# Recognizing a mixed polar and nonpolar surface: a nanobody against a UPF0102 protein

A surface that mixes charged and oily groups poses a difficult chemical problem. Covering its nonpolar side chains is favorable, but any charge that loses its water in the process needs a new partner. The site considered here, on the UPF0102 protein FJ000_09570 from Actinomycetota, combines a helix bearing glutamates and arginines, a strand with aliphatic side chains, and a tail ending in tryptophan. All structures and outcomes described here are computed predictions, not measurements.

Target sequence: MNDRQRLGRAAEAAAARHLERQGYHVLARNERVGRGELDLIVRRGPVLAFVEVKARRTRGCGTPEEAVTVHKQRQVERLAELWLAARPWMLRGVEEVRLDVVAVDLSGTAASVRHLPSAFARSW

Starting nanobody: EVQLVESGGGLVQTGDSLRLSCAASGSGLILVAMAWFRQAPGKQRELVARVRLRDNIKYADFAKVRFTISRDTAKQTVYLQMSSLRPEDTAVYYCAVNGITGSYWGQGTQVTVSS

Structure prediction before any mutation:
């Protein structure tokens, strides 16, 4: 496992712990869908969220969410659609489906975690 | 990917009723919300009514009493039943749907209410 993979695993673990403290149940981590992967899938009551985890270890200008492109958004959406199409029961009790970002800054002694709900906004 | 087919608009008189329909189609489609918007000449487009998963419904204030939104999940179709129509309801009515991230819009159907 290279340093980039190690950073990603640490960030995903920090993101999962943060979301669990906020009342989310983690349904899946690193979920493979076709040739792609969804970082986290979480549920809190009527909310089902597909979470992209962005991490860095060194400080810099800008925020982790600036690395999420239109292409990445479309990829995550397609994977989420495929995942749900195979698992229609996962929508039982769901009133909202979101694509979220969790930004993890590992540059300090403790992880700094910021949850950006609905980071892939709809027009309404 | 998502195609919307609207129907039911037309010219009616004050007091009449109309039912608008909008059928959505597309491969592998997960629709988390469906809605009707309207735009009168010279005005901004405004929400009329929205239905989300589990029939979570919201109406604009002007629509609460006279309009009813419903959906047929099996047909991926949303309806707007409009009653007691007034001249101020004259507008182009647009169907809209939300997928998981994207929004899709119909071409609109004209509703004209004469005095």
């Amino acid at each position: 496992m290279n340093d980039r993979q190690r950073l990603g695993r640490a960030a995903e673990a920090a993101a999962a712990r943060h979301l669990e403290r906020q009342g989310y149940h983690v349904l899946a981590r690193n979920e493979r869908v076709g040739r792609g992967e969804l970082d986290l899938i979480v549920r809190r009551g009527p909310v089902l969220a597909f979470v992209e985890v962005k991490a860095r270890r060194t400080r810099g200008c800008g925020t982790p969410e600036e690395a999420v492109t239109v292409h990445k958004q479309r990829q995550v959406e397609r994977l989420a659609e495929l995942w749900l199409a195979a698992r229609p029961w996962m929508l039982r009790g769901v009133e909202e489906v979101r694509l979220d970002v969790v930004a993890v800054d590992l540059s300090g002694t403790a992880a700094s975690v910021r949850h950006l709900p609905s980071a892939f906004a709809r027009s309404w | 990917e998502v195609q919307l087919v609207e129907s039911g608009g037309g010219l009616v008189q004050t007091g009449d009723s109309l039912r608008l329909s909008c059928a959505a189609s597309g491969s592998g489609l997960i629709l988390v919300a469906m809605a009707w918007f309207r735009q009168a000449p010279g005005k901004q487009r405004e929400l009329v009514a929205r239905v989300r998963l589990r029939d979570n419904i919201k109406y604009a204030d002007f629509a609460k009493v006279r309009f009813t939104i419903s959906r047929d999940t099996a047909k991926q179709t949303v309806y707007l039943q409009m009653s007691s129509l007034r001249p101020e309801d004259t507008a182009v009515y647009y169907c809209a749907v939300n997928g998981i991230t994207g929004s899709y819009w119909g071409q609109g159907t004209q509703v004209t209410v004469s005095s």

Residues are numbered sequentially along each chain, not by an antibody scheme, and substitutions always refer to the binder.

In the starting model, binder residues A33, A35, F37, R50, A96 and N98 surround target W124. In the binder's CDR3 loop, I100 lies between the target's helix and strand, while T101 and G102 hydrogen-bond to target E77. V32 of CDR1 meets target V97, and L53 and R54 of CDR2 rest on the target loop from G93 to E95. This design is the first lead, and each candidate is built from the current lead and compared with it.

## 1. Candidate I100E

Binder I100 lies against target A80, E81 and V97 and makes a backbone hydrogen bond to target R122. With glutamate here, predicted affinity decreases sharply, and no reliable pose emerges. The likely problem is a negative charge placed on a partly nonpolar patch, close to the target's own carboxylates.

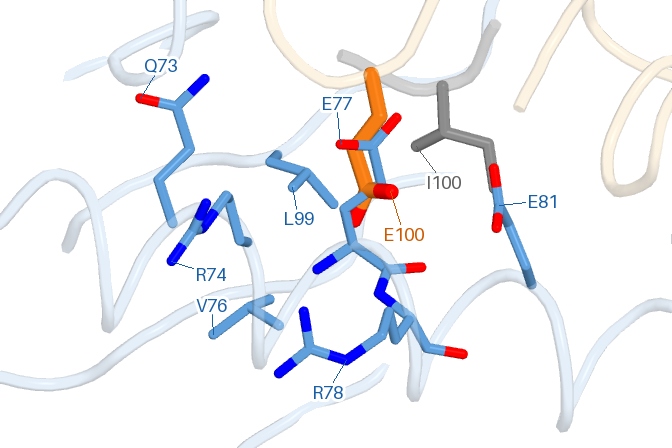
I100E laid onto the earlier design's pose, with the old side chain gray, the new one orange, and target residues including E77, E81 and L99 blue. These views use one predicted model apiece and draw its polar contacts as dashes; only those that persist from model to model count as bonds in the text.

## 2. Candidate S103W

Binder S103 only grazes target R122 and W124. Tryptophan brings a large decrease in predicted affinity and leaves the binding geometry uncertain. A lightly engaged position need not have room to spare, and the indole may crowd the target's tail.

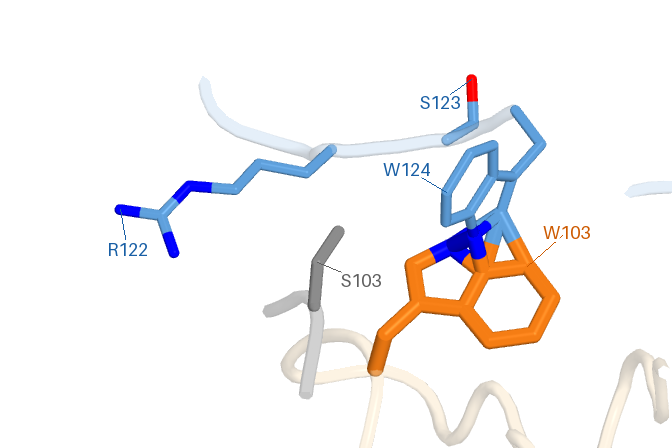
S103W beside target R122, S123 and W124.

## 3. Candidate V32G/R54H/N98I

Binder V32 touches target V97, R54 lies along target G93 to E95, and N98 contacts target R122 and hydrogen-bonds to target W124. Predicted affinity decreases steeply. The complex cannot be modelled with confidence, and since every substitution alters an existing contact, none can be singled out.

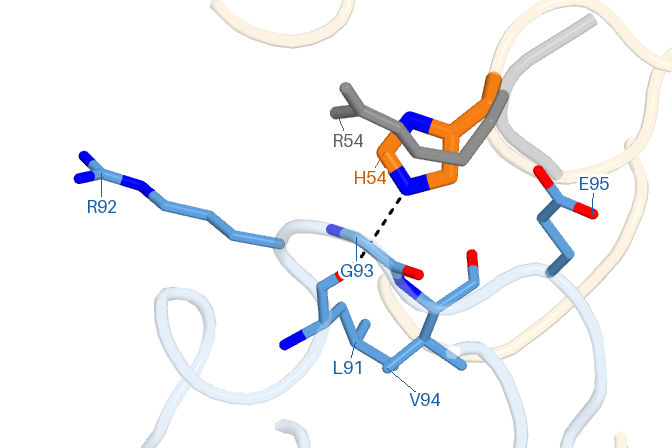
R54H at the target segment from L91 to E95.

## 4. Candidate G28N/R52S/R54K

Binder G28 has marginal contact with target E81, as R52 does with target E95 and W124, while R54 rests on the target loop. Predicted affinity is essentially unchanged, and the substitutions are not retained.

N28 reaches target A85, S52 has no lasting partner, and K54 keeps target G93 and E95 but not V94. Binder W105 gains a hydrogen bond to target S123. These changes may be individually minor, or they may cancel.

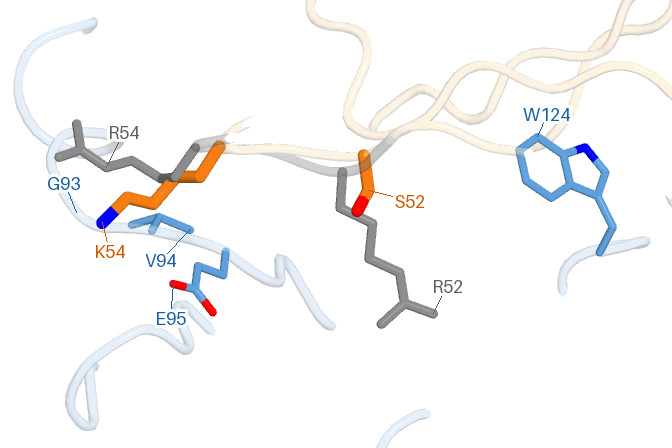
R54K and R52S with target G93, V94, E95 and W124.

## 5. Candidate A96G

Binder A96 helps line the pocket around target W124. Removing its methyl group leaves predicted affinity about the same, so alanine stays. G96 scarcely reaches the tryptophan, while binder I100 gains contact with target E77. The methyl group appears dispensable.

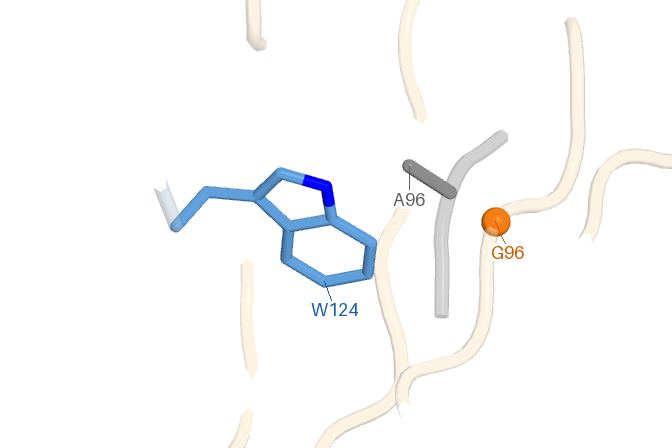
A96G next to target W124.

## 6. Candidate A33P/R54A/N56R

Binder A33 touches target W124, R54 covers target G93 to E95, and N56 brushes target E95. The result is a large decrease in predicted affinity, with no dependable pose. Proline could distort the pocket and alanine could give up loop contacts, but these effects cannot be separated.

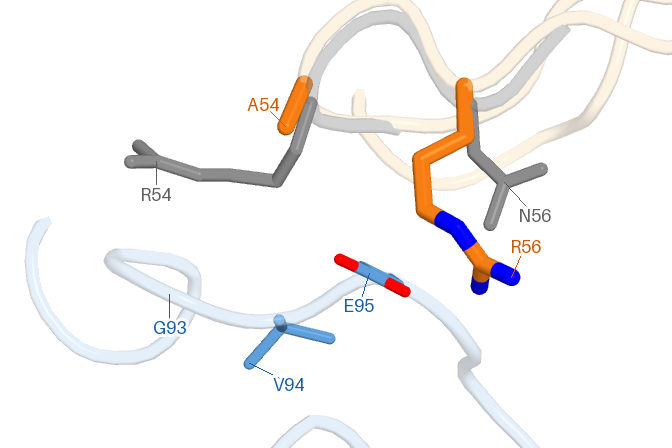
R54A and N56R laid onto the earlier design's pose, near target G93, V94 and E95.

## 7. Candidate L31Y/R52T/G99K

Binder L31 has no consistent target contact, R52 skims target E95 and W124, and G99 makes a backbone hydrogen bond to target R122. Predicted affinity increases, and this candidate becomes the current lead.

K99 keeps the backbone bond, lies against target E77 and forms a salt bridge with target E81. Y31 remains unengaged, and T52 only grazes target E95. Elsewhere, binder L29 meets target E81, I100 meets target E77, and W105 bonds to target S123, while L53 loosens from target V94. Pairing lysine with the helix's glutamates is the most plausible explanation, although it is not tested alone.

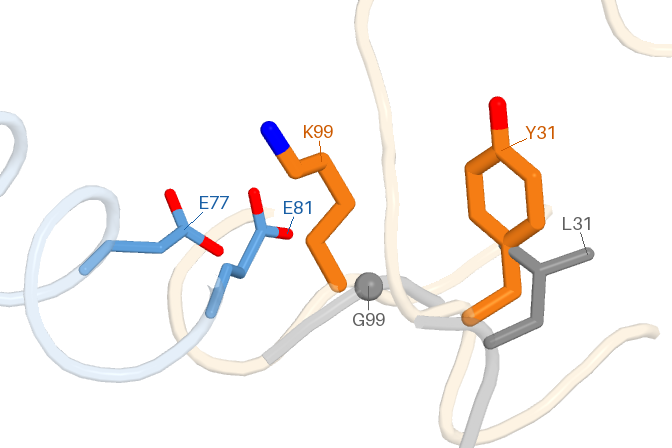
G99K and L31Y with target E77 and E81.

## 8. Candidate L53P

In the current lead, binder L53 makes only glancing contact with target L91, V94 and V97. Predicted affinity decreases with proline.

P53 has no stable contact with the target. Binder Y31 now engages target E81 and L84, but L29 and I30 lose their packing against target E81, and V32 leaves target V97. Proline's constrained backbone may reshape CDR2 and thereby shift the neighboring CDR1.

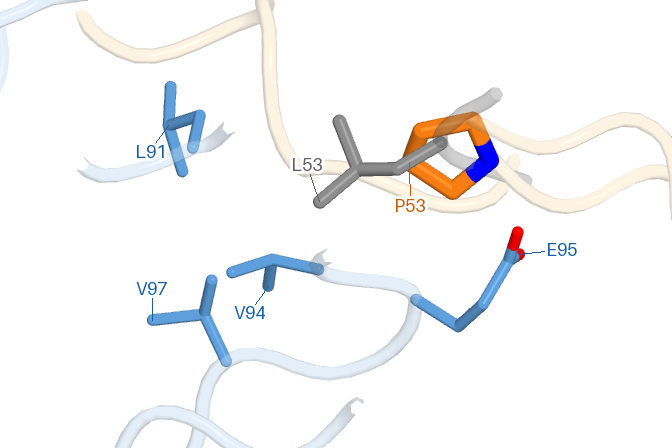
L53P near target L91, V94, E95 and V97.

## 9. Candidate G102S

Binder G102 shares a main-chain hydrogen bond with target A121 in the current lead. With serine, predicted affinity increases greatly, and the substitution is carried forward.

S102 hydrogen-bonds to target E77 through both backbone and side chain. Binder S27 and I30 gain backbone bonds to target R78 and E81, respectively, although some CDR3 contacts lapse, including the bond from K99 to target R122. A small hydroxyl donor suits a carboxylate, and replacing glycine may also steady the loop.

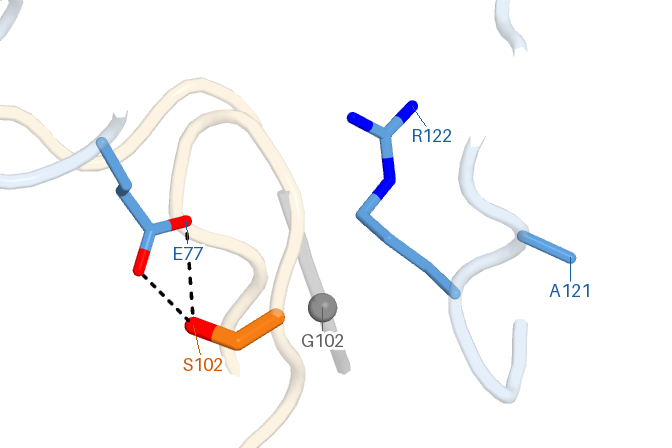
G102S with target E77, A121 and R122.

## 10. Candidate N98P

Binder N98 sits against target R122 and W124 and hydrogen-bonds to the latter. Predicted affinity decreases strongly on substitution.

P98 still touches both residues, but the hydrogen bond is gone, and binder L29 shifts from target E81 toward target L91 and V97. Proline has no hydrogen-bond donor and restricts the backbone, so lost bonding and altered loop shape may both contribute.

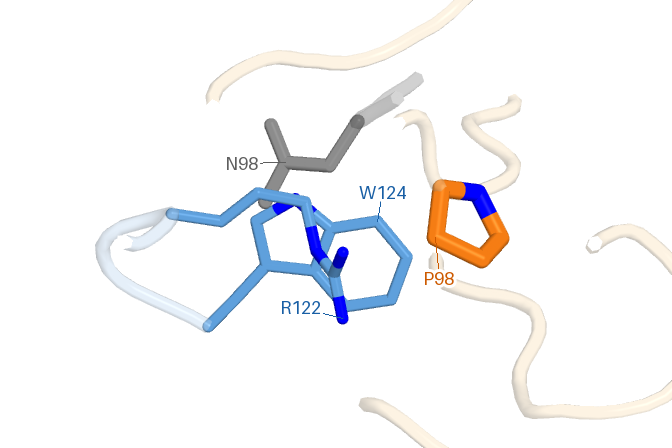
N98P against target R122 and W124.

## 11. Candidate L29N/I30N/S102G

Binder L29 covers target R78, E81 and L82, I30 covers target E81 and L84, and S102 bonds to target E77. Together, the substitutions produce a large decrease in predicted affinity.

N29 disengages, N30 retains only faint contacts, and G102 holds target E77 by its backbone alone. Asparagine is probably a poor replacement for aliphatic groups on the helix, but undoing G102S could itself account for much of the loss.

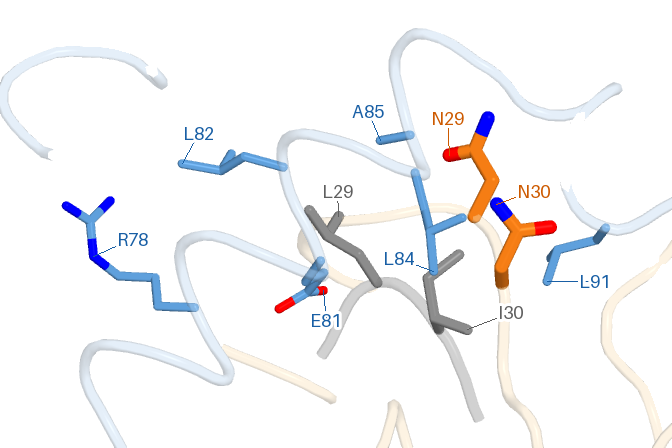
I30N and L29N near target R78, E81, L82 and L84.

## 12. Candidate T101V

Binder T101 hydrogen-bonds to target Q73 and E77 and also touches target L99. Predicted affinity holds roughly steady with valine, and the current lead keeps threonine.

The similarly shaped V101 contacts the same residues and preserves the backbone bond to target E77, suggesting that shape matters more here than the hydroxyl. The backbone bonds from binder S27, L29 and I30 to the helix also disappear, so losing them need not be costly.

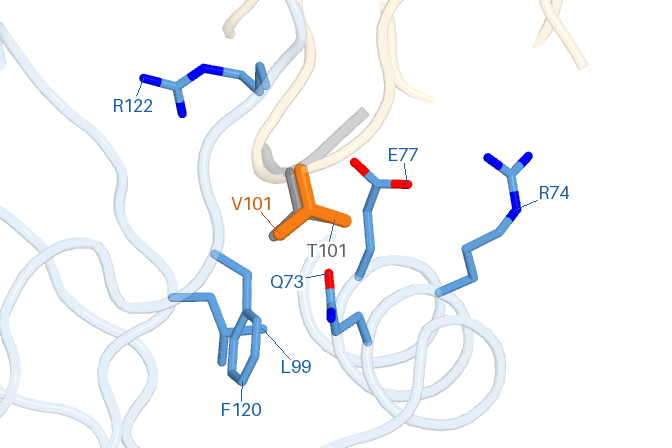
T101V among target Q73, E77, L99 and F120.

## 13. Candidate V32W

Binder V32 rests against target V97. Enlarging it to tryptophan decreases predicted affinity sharply.

W32 keeps that contact and adds target L91, while CDR1 loses backbone bonds to the helix. Those bonds also vanish with T101V, so the contacts alone do not explain the result. The bulky ring may strain the overall fit.

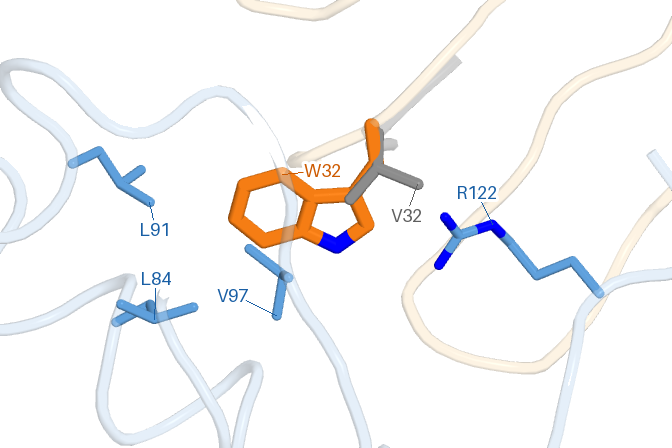
V32W with target L84, L91, V97 and R122.

## 14. Candidate G28F/L29M/K99N

Binder G28 lightly touches target E81, L29 lies along the helix, and K99 forms salt bridges with target E77 and E81. Predicted affinity decreases by a wide margin.

F28 finds target L82, but M29 hardly reaches target E81, and binder I30 loses its hold on that glutamate. N99 offers neutral hydrogen bonds in place of the salt bridges. Weaker charge pairing and poorer helix coverage are both plausible causes.

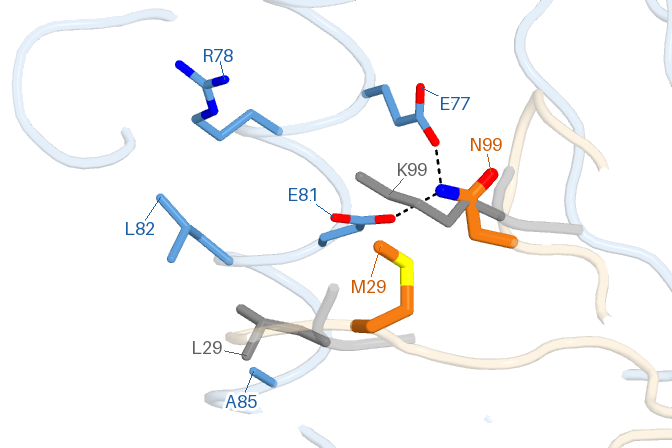
K99N and L29M with target E77, R78, E81 and L82.

## 15. Candidate V32E

Binder V32 makes a nonpolar contact with target V97. A steep decrease in predicted affinity follows its replacement by glutamate.

E32 gives up that contact and forms a salt bridge with target R122, which apparently does not repay the lost packing and the cost of dehydrating a charge. Taken with V32W, this suggests that the position suits a compact nonpolar side chain.

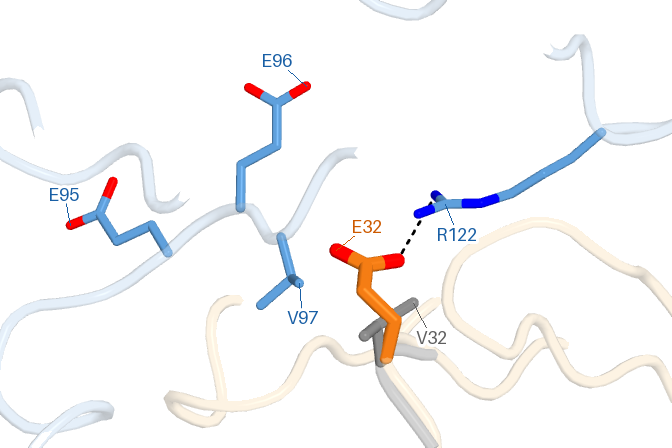
V32E near target E95, E96, V97 and R122.

## 16. Candidate L29F/A96D/I100Y

Binder L29 contacts the helix, A96 adjoins target W124, and I100 nestles against target A80, V97 and R98. Predicted affinity decreases greatly, and no trustworthy pose is found. Aspartate would put a charge in the tryptophan pocket, and either aromatic ring might be too large, but the cause remains unresolved.

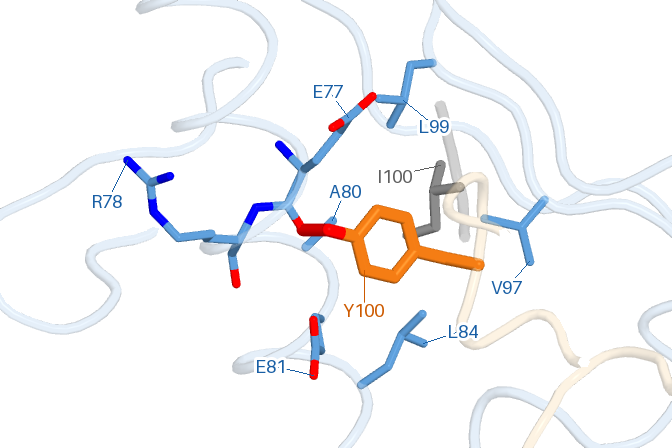
I100Y among target A80, E81, L84, V97 and L99.

## 17. Candidate L29T/I100L/S102V

Binder L29 spans target R78, E81 and L82, I100 sits between helix and strand, and S102 hydrogen-bonds to target E77. This combination shows a large decrease in predicted affinity.

T29 loses steady contact, whereas L100 still reaches target A80 and V97. V102 touches target E77 without bonding to it. Covering a carboxylate with a nonpolar group is probably unfavorable, though the other substitutions may share responsibility.

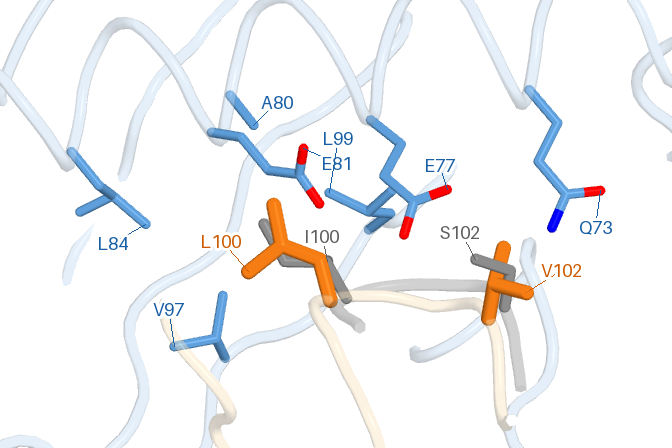
I100L and S102V with target E77, A80, E81 and V97.

## 18. Candidate N98W/I100Y/S102E

Binder N98 bonds to target W124, I100 contacts target A80, V97 and R98, and S102 bonds to target E77. Predicted affinity decreases sharply, leaving no well-defined complex. Large rings may overfill the space around CDR3, and the new glutamate could repel target E77.

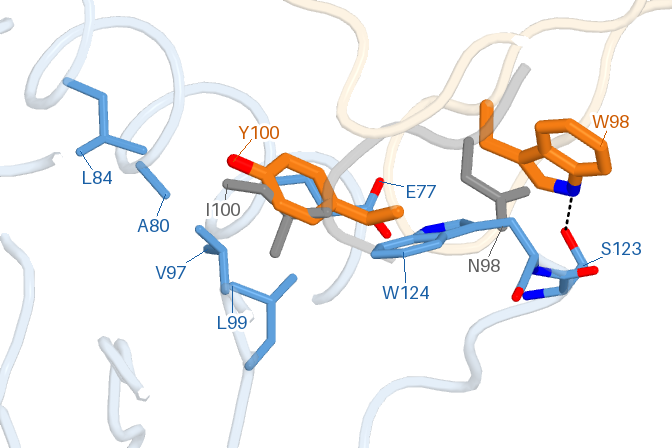
I100Y and N98W with target A80, V97, S123 and W124.

## 19. Candidate G28F/A35Y/S102H

Binder G28 lies at the fringe of target E81, A35 borders target W124, and S102 partners target E77. Predicted affinity decreases heavily, and the nanobody cannot be placed reliably. Tyrosine might occupy the space the target's tryptophan needs, and histidine may not reproduce serine's bonding geometry, but neither substitution is tested alone.

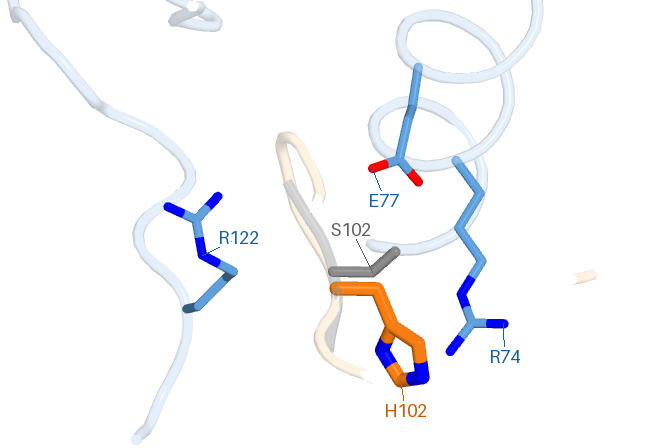
S102H near target R74, E77 and R122.

## What the target favors

The best design overall is candidate 9, which carries L31Y/R52T/G99K/G102S. Its predicted affinity is far above that of the starting nanobody, and its interface is modelled with moderate confidence.

Final sequence: EVQLVESGGGLVQTGDSLRLSCAASGSGLIYVAMAWFRQAPGKQRELVARVTLRDNIKYADFAKVRFTISRDTAKQTVYLQMSSLRPEDTAVYYCAVNKITSSYWGQGTQVTVSS

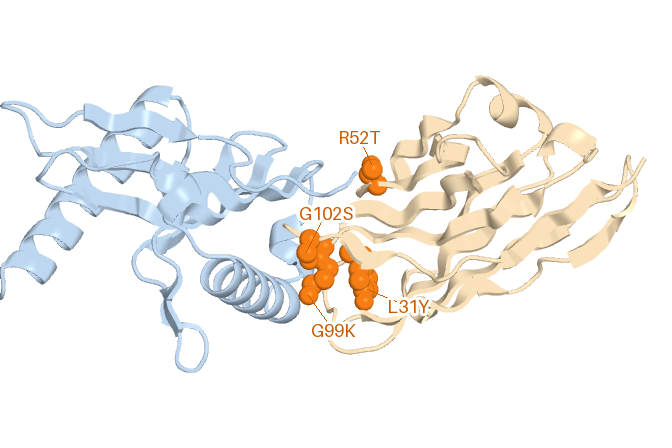
The whole final complex, with the target pale blue, the binder pale orange, and side chains that differ from the start as orange spheres.

The predictions favor a binder that supplies partners for target E77 and E81. The clearest evidence supports serine, a small hydrogen-bond donor, at binder position 102. Lysine at 99 adds a complementary charge, although its benefit is seen only alongside other substitutions.

Around these polar contacts, the models favor aliphatic side chains: binder V32 against target V97, I100 between helix and strand and, less certainly, L29 and I30 along the helix. Target W124 sits in a pocket formed by binder A33, A35, F37, R50 and A96, with N98 providing a hydrogen bond. There is some latitude, since binder position 96 tolerates glycine and 101 tolerates valine.

The predictions disfavor glutamate at binder positions 32 and 100, tryptophan at 32 and 103, and proline at 53 and 98. Combinations that add bulk or charge to the tryptophan pocket also fare poorly. An added contact, even a salt bridge, appears to help only when the side chain making it fits its surroundings.